Client: My target is the ferrous iron transporter FeoA-like domain-containing protein from Planctomycetota: MENIVPMELMAAGEVGHVVQVDGSPEVVHRLAEMGLREQVRVMMVQPGRPCIVAVGDHRLSLRMDDEAEILVALTVIP

My starting nanobody, numbered sequentially along its chain: QVQLQESGGGLEQPGGSLRLSCATSGVIFKIFSIGWYRQAPGKQRELVATFRGETRKIYADFVEGRFTISRDNAKNTVYLQMNGLRPEDTAVYYCHAFVLNLVTGRLRRYWGQGTQVTVSS

Consultant: Every structure and binding outcome here is a computational prediction, not a measurement.

Client: The first trial is F98E. Phe98, in the binder's CDR3, rests against the target's Pro6, Glu69 and Leu71. Is predicted binding worse or better?

Consultant: Far worse, and the model finds no reliable pose. Glutamate probably loses the ring's nonpolar contact while bringing a negative charge close to the target's Glu69. The starting sequence remains the working design.

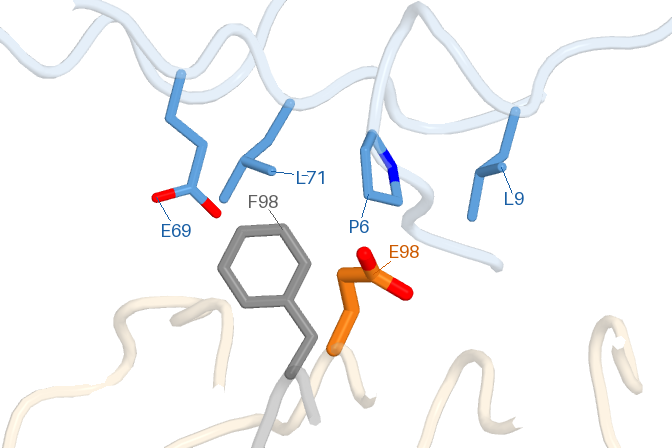
F98E beside Pro6, Glu69 and Leu71, with the old side chain gray, the new one orange and target residues blue. The close-ups each come from a single predicted structure, whose polar contacts are dashed; the discussion ignores those that don't recur across predictions.

Client: Next is T50D+R106Y. Thr50 in CDR2 touches the target's Leu9, while Arg106 in CDR3 has no consistent partner. True or false: this variant is predicted to bind less tightly than the working design.

Consultant: True, it binds less tightly in the model, and its placement is uncertain. Aspartate may be a poor neighbor for a leucine, but either swap could be responsible.

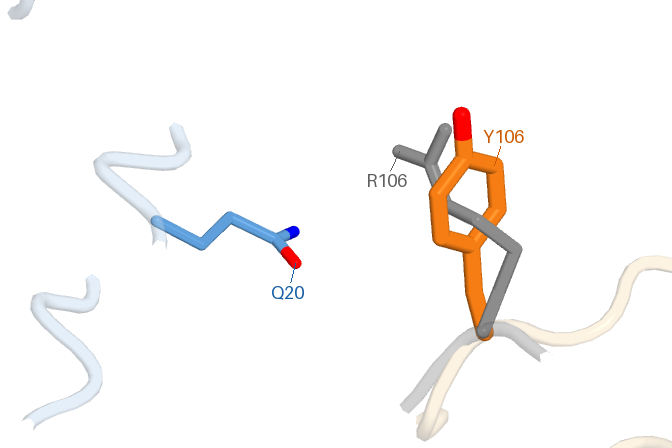
R106Y near the target's Gln20, with the variant overlaid on the earlier design's pose.

Client: In CDR1, Phe32 lies against the target's Ile4 and Ser33 grazes its Leu9. Arg56 in CDR2 forms a salt bridge with its Glu14. Does F32R+S33E+R56W improve predicted binding?

Consultant: No, it makes it worse, with no dependable docking. Placing charges beside nonpolar residues could hurt, as could losing the salt bridge, and this trial cannot separate those effects.

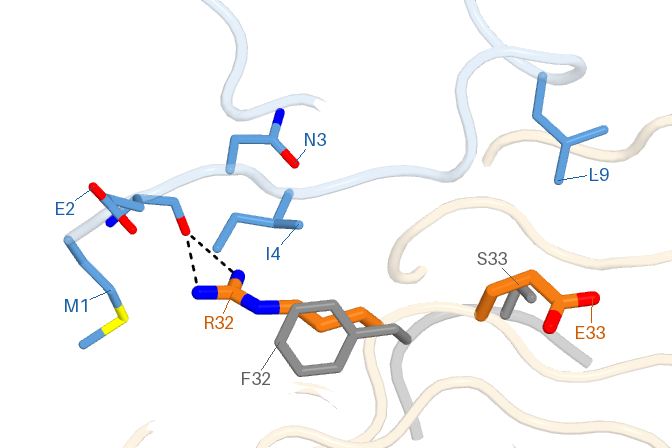
F32R+S33E with the target's Met1, Glu2, Asn3, Ile4 and Leu9.

Client: R56N+L107F changes that same arginine, along with CDR3's Leu107, which contacts the target's Leu71. Is a gain of affinity expected?

Consultant: No, predicted affinity is about unchanged. Phe107 keeps Leu71, reaches the target's Ile4 and Gln20, and makes a backbone hydrogen bond to Gln20. The binder's Arg106 also pairs with the target's Asp22. However, Asn56 has no stable partner, and the binder's Gln44 and Ile58 release the target's Arg49 and Leu9. Gains and losses may cancel, so neither swap is kept.

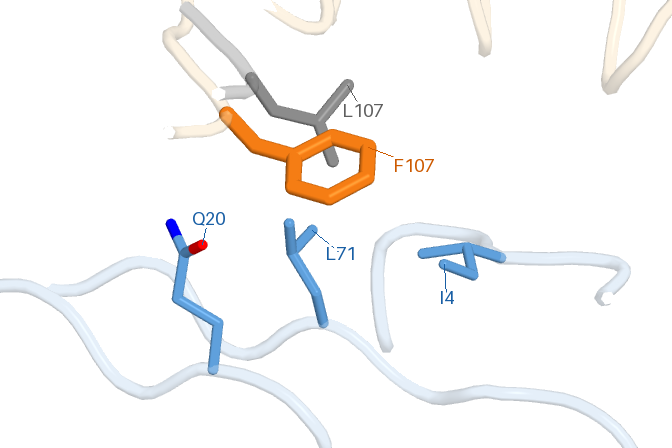
L107F beside the target's Ile4, Gln20 and Leu71.

Client: Ile58 in CDR2 sits against the target's Leu9. Does I58L strengthen the binder's modelled hold?

Consultant: No, it stays roughly where it was. Leu58 keeps that contact, the binder's Leu47 joins it, and Arg106 again pairs with the target's Asp22. These similar side chains seem interchangeable here, and Ile58 stays.

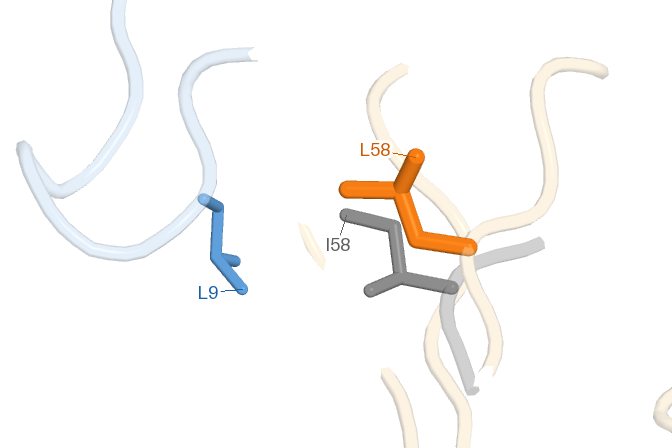
I58L next to the target's Leu9.

Client: Arg52 in CDR2 lies along the target's Val5 and Leu9, hydrogen bonds to Leu9's backbone and forms a salt bridge with Glu14. Is computed binding worse or better with R52E?

Consultant: Worse, and no convincing pose emerges. A negative charge is probably unwelcome so near the target's acidic Glu14 and nonpolar Val5.

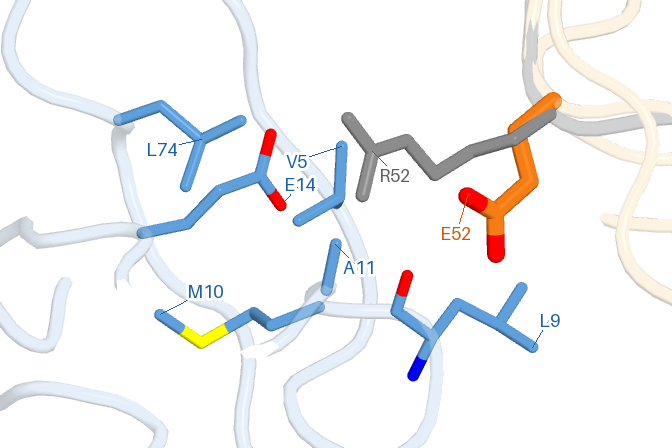
R52E overlaid on the earlier design's pose, near the target's Val5, Leu9 and Glu14.

Client: S33N replaces the serine that only brushes the target's Leu9. True or false: predicted binding is weaker than for the working design.

Consultant: False; it is roughly equal. Asn33 hydrogen bonds to the backbone of the target's Ile4, and the binder's Arg106 and Leu107 gain polar links to Asp22 and Gln20. Framework Tyr37 loses its hydrogen bond to the target's Glu8. New polar bonds often just replace bonds to water, which may explain the lack of gain. Ser33 stays.

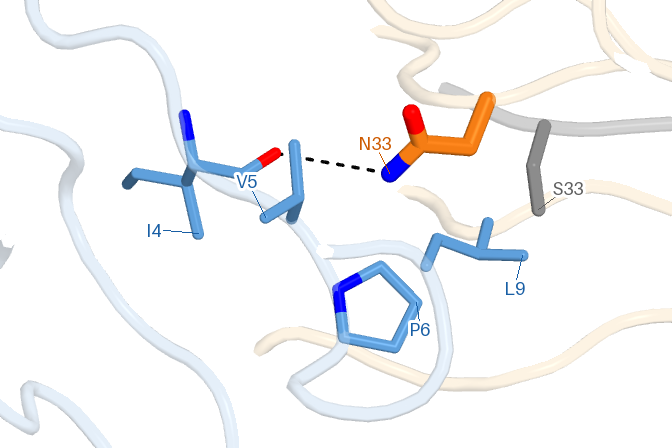
S33N with the target's Ile4, Val5, Pro6 and Leu9.

Client: F32M+R52H+L107P changes the binder's contacts with Ile4, with Val5, Leu9 and Glu14, and with Leu71, respectively. Does it improve predicted binding?

Consultant: No, it makes it much worse, and the binder cannot be placed with confidence. Proline may distort CDR3, and histidine may fit poorly at 52, but no single swap can be blamed.

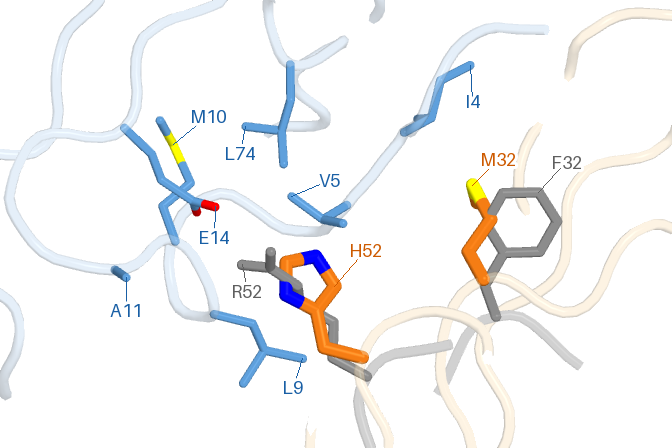
F32M+R52H near the target's Ile4, Val5, Leu9 and Glu14.

Client: Now F98W+L107Y. Phe98 covers the target's Pro6, Glu69 and Leu71, and Leu107 shares Leu71. Is this a predicted gain of affinity?

Consultant: Yes, predicted affinity improves, and this becomes the working design. Trp98 keeps the same partners. Tyr107 spans the target's Ile4, Gln20 and Leu71, with a backbone hydrogen bond to Gln20. The binder's Phe32 also reaches Leu71, while its Gln44 loses the hydrogen bond to Arg49. Larger rings plausibly cover these target strands better. Still, Phe107 made similar contacts without a net gain, so the credit belongs to the pair.

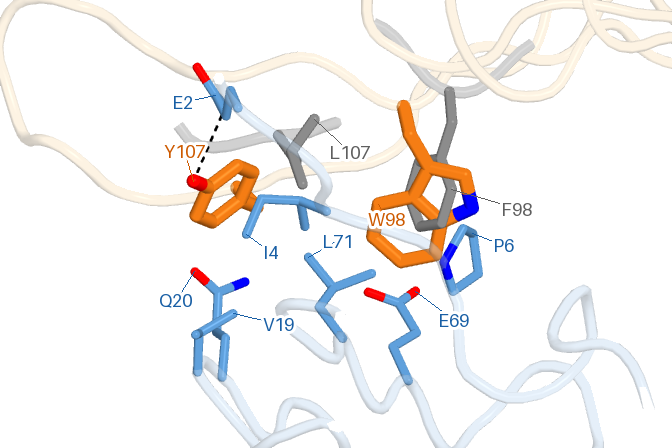
F98W+L107Y against the target's Ile4, Pro6, Gln20, Glu69 and Leu71.

Client: Phe32 now touches the target's Ile4 and Leu71, and Arg52 still holds Val5, Leu9 and Glu14. CDR3's Arg109 hydrogen bonds to the backbone of the target's Asp66 and lies against Glu69 in a salt bridge. Does F32V+R52I+R109Q strengthen the modelled hold?

Consultant: Yes, it strengthens it, and all three swaps carry forward. The binder shifts: Val32 keeps Ile4, Ile52 settles on Asn3 and Val5, and Gln109 only skims Glu69. Tyr107 gains the target's Val19, while Tyr37 and Thr50 give up their bond to Glu8 and packing with Leu9. A better nonpolar fit may outweigh the lost salt bridges, though the individual contributions are unresolved.

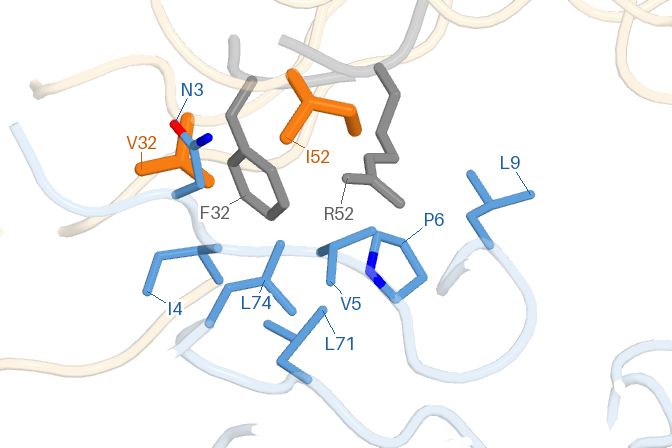
F32V+R52I with the target's Asn3, Ile4, Val5 and Leu71.

Client: In this pose, Ser33 has no lasting contact with the target. Is predicted binding worse or better with S33V?

Consultant: Better, so Val33 joins the working design. It makes only light contact with the target's Ile4 and Pro6. A small nonpolar group may suit that spot or steady CDR1, but such faint contacts don't fully explain the gain.

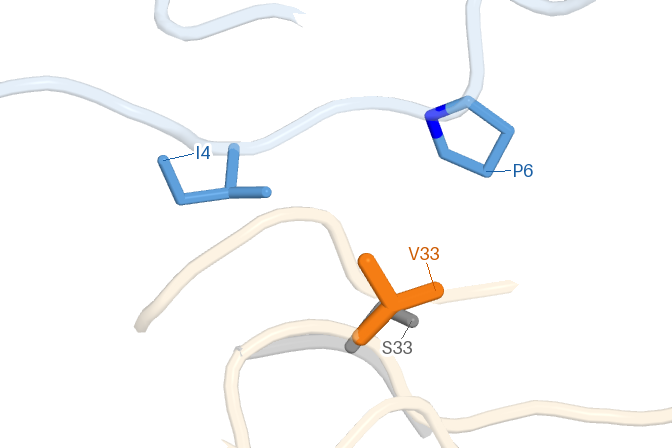
S33V near the target's Ile4 and Pro6.

Client: V33L+G53L enlarges that valine and CDR2's Gly53, which just brushes the target's Asn3. True or false: this variant is expected to bind less tightly.

Consultant: True, it is predicted to bind less tightly. Leu33 presses against the target's Pro6, while Leu53 still only brushes Asn3. Crowding or the loss of glycine's backbone freedom could be the cost. Neither swap is kept.

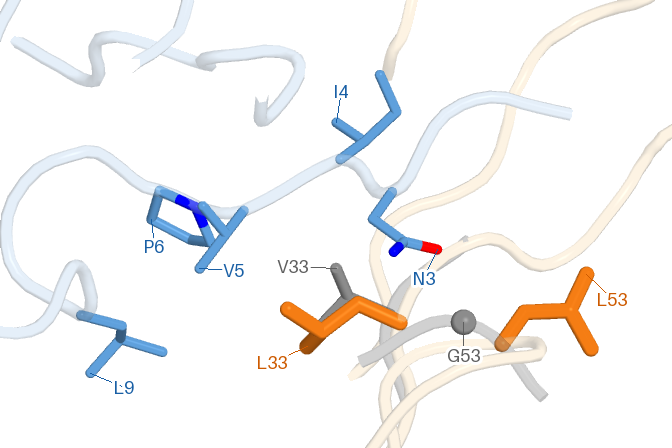
V33L+G53L beside the target's Asn3, Ile4 and Pro6.

Client: I52R puts arginine back where isoleucine meets the target's Asn3 and Val5. Does it improve computed binding?

Consultant: No, it makes it worse. Arg52 recovers its contacts with Val5 and Leu9, including the backbone hydrogen bond, and its Glu14 salt bridge. Trp98 regains the target's Pro6, but Tyr107 loses Val19. This isolates position 52: isoleucine is favored in this design, perhaps because a compact nonpolar side chain lets the binder sit better.

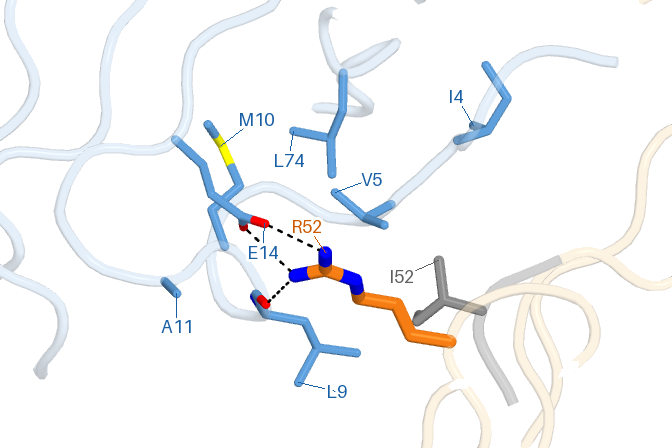
I52R with the target's Val5, Leu9 and Glu14.

Client: Tyr107 covers the target's Ile4, Val19, Gln20 and Leu71, and bonds to Gln20 through the backbone. Is Y107K a predicted gain-of-affinity swap?

Consultant: No, it sharply reduces predicted affinity and leaves no trustworthy pose. A flexible, charged lysine is probably a poor substitute for a broad ring on this largely nonpolar patch.

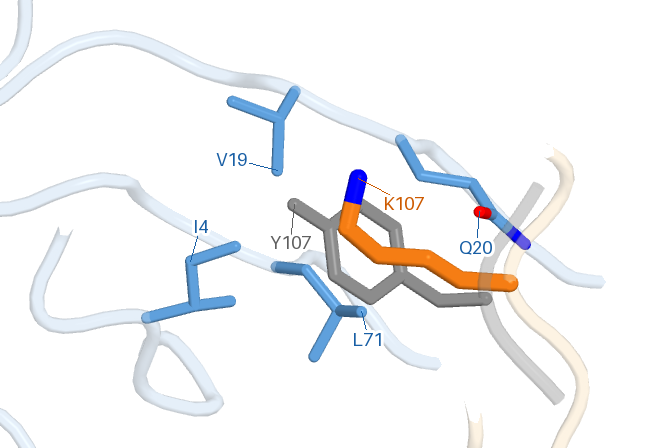
Y107K near the target's Ile4, Val19, Gln20 and Leu71.

Client: Leu102 in CDR3 makes no regular contact with the target. Does L102A strengthen the modelled hold?

Consultant: Yes, it strengthens it, and Ala102 enters the working design. Alanine has no regular partner either, so the contacts don't explain this result. An effect on the loop's shape is only a guess.

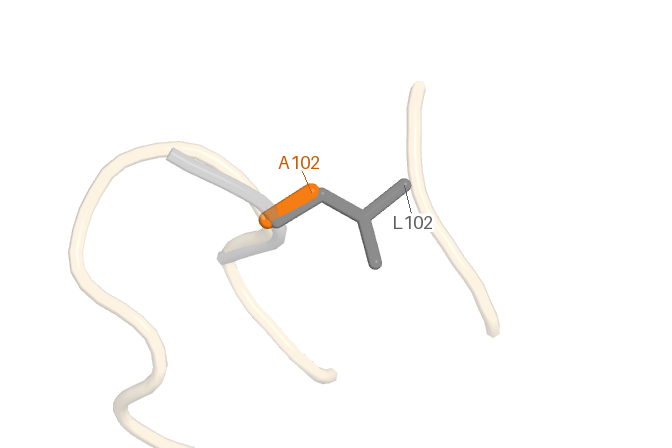
L102A, with no target residue near enough to be drawn.

Client: Ile58 now only grazes the target's Leu9. Is predicted binding worse or better with I58V?

Consultant: Neither; it is about unchanged. The shorter valine has no persistent contact, suggesting that the light touch contributes little. The working design keeps Ile58.

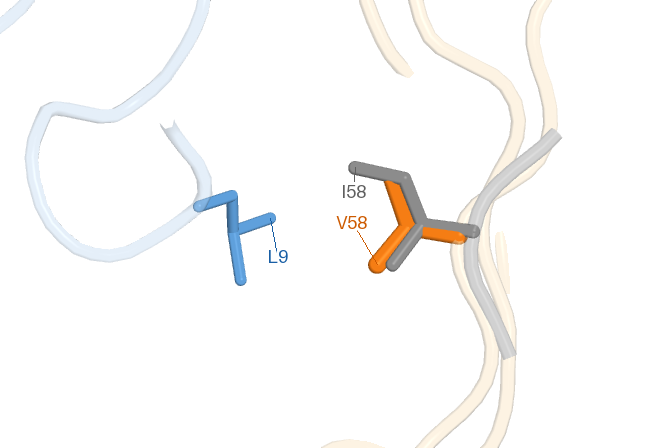
I58V near the target's Leu9.

Client: Val32 rests on the target's Ile4, and Thr50 has slight contact with its Leu9. True or false: V32H+T50W is predicted to bind less tightly.

Consultant: True, and by a wide margin. Trp50 lies against Leu9 and Val33 against Ile4, but His32 merely skims the target's Glu2. In CDR3, Arg106 loses its hydrogen bond to the target's Gln20, and Tyr107 its packing there. The bulkier pair may push the binder out of position, though either swap could dominate.

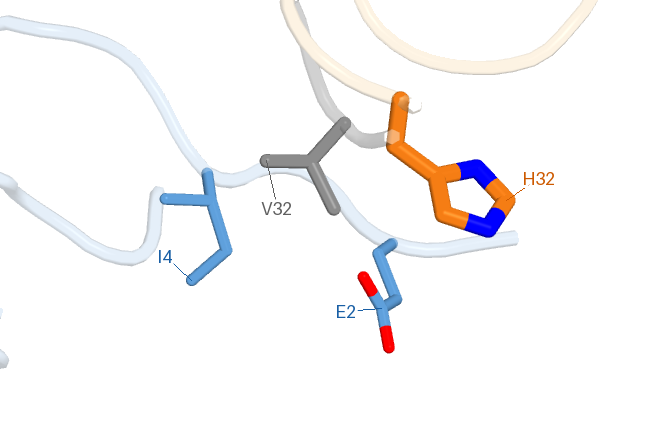
V32H beside the target's Glu2 and Ile4.

Client: Y107N returns to the tyrosine spanning the target's Ile4, Val19, Gln20 and Leu71. Does it improve predicted binding?

Consultant: No, it makes it far worse. Asn107 keeps Leu71 and the backbone bond to Gln20, even adding another hydrogen bond there, but no longer covers Ile4 or Val19. The binder's Val32 also loses Ile4, and Arg106 trades its Gln20 bond for a salt bridge with Asp22. Together with the lysine result, this suggests that polar bonds cannot replace the ring's coverage.

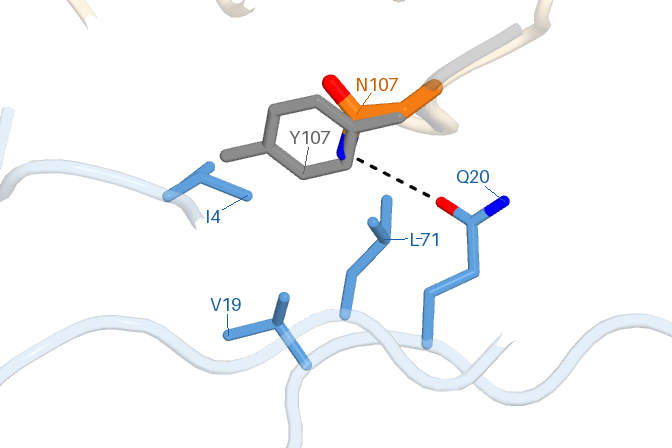
Y107N with the target's Ile4, Val19, Gln20 and Leu71.

Client: I58R changes the isoleucine at the edge of the target's Leu9. Is a gain of affinity expected?

Consultant: No, predicted affinity falls. Arg58 lies against Leu9 and hydrogen bonds to its backbone, while Arg106 pairs with the target's Asp22. The added contacts don't explain the loss. Since leucine and valine are tolerated at 58, confining a long, charged side chain may cost more than it returns.

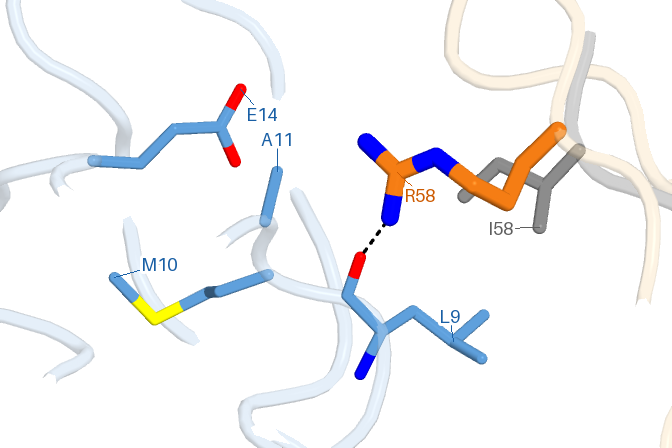
I58R near the target's Leu9, Met10, Ala11 and Glu14.

Client: Which design comes out best overall?

Consultant: The working design carrying F32V+S33V+R52I+F98W+L102A+L107Y+R109Q. It is predicted to bind far better than the start, with a confidently modelled interface: QVQLQESGGGLEQPGGSLRLSCATSGVIFKIVVIGWYRQAPGKQRELVATFIGETRKIYADFVEGRFTISRDNAKNTVYLQMNGLRPEDTAVYYCHAWVLNAVTGRYRQYWGQGTQVTVSS

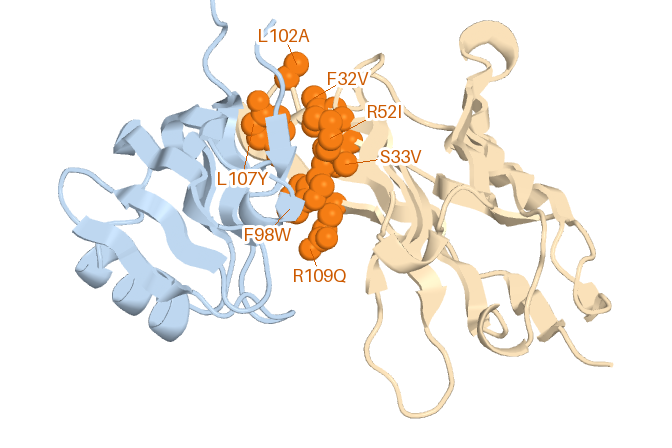
The final complex, with the target pale blue, the binder pale orange and side chains that differ from the start as orange spheres.

Client: What does this target want from a binder?

Consultant: The predictions favor nonpolar coverage of its strands, led by aromatic rings in CDR3. The binder's Tyr107 spans Ile4, Val19, Gln20 and Leu71 and makes a backbone hydrogen bond to Gln20, while Trp98 covers Glu69 and Leu71. Compact nonpolar side chains suit the target's N-terminal stretch, with Val32 on Ile4, Ile52 on Asn3 and Val5, and Val33 nearby. Alanine is preferred to leucine at 102, for unclear reasons.

Around that core, framework Leu47 contacts the target's Leu9 and Gln44 hydrogen bonds to its Arg49. Arg56 pairs with the target's Glu14, and Arg106 with its Gln20 and Glu38, though none of these supporting positions is tested alone.

The predictions argue against glutamate at 98 or 52, lysine or asparagine at 107, and arginine at 58 or, in the shifted pose, at 52. Added bulk at 33 and 53 together, or 32 and 50 together, also fares poorly. On this surface, they favor a good nonpolar fit over extra hydrogen bonds and salt bridges.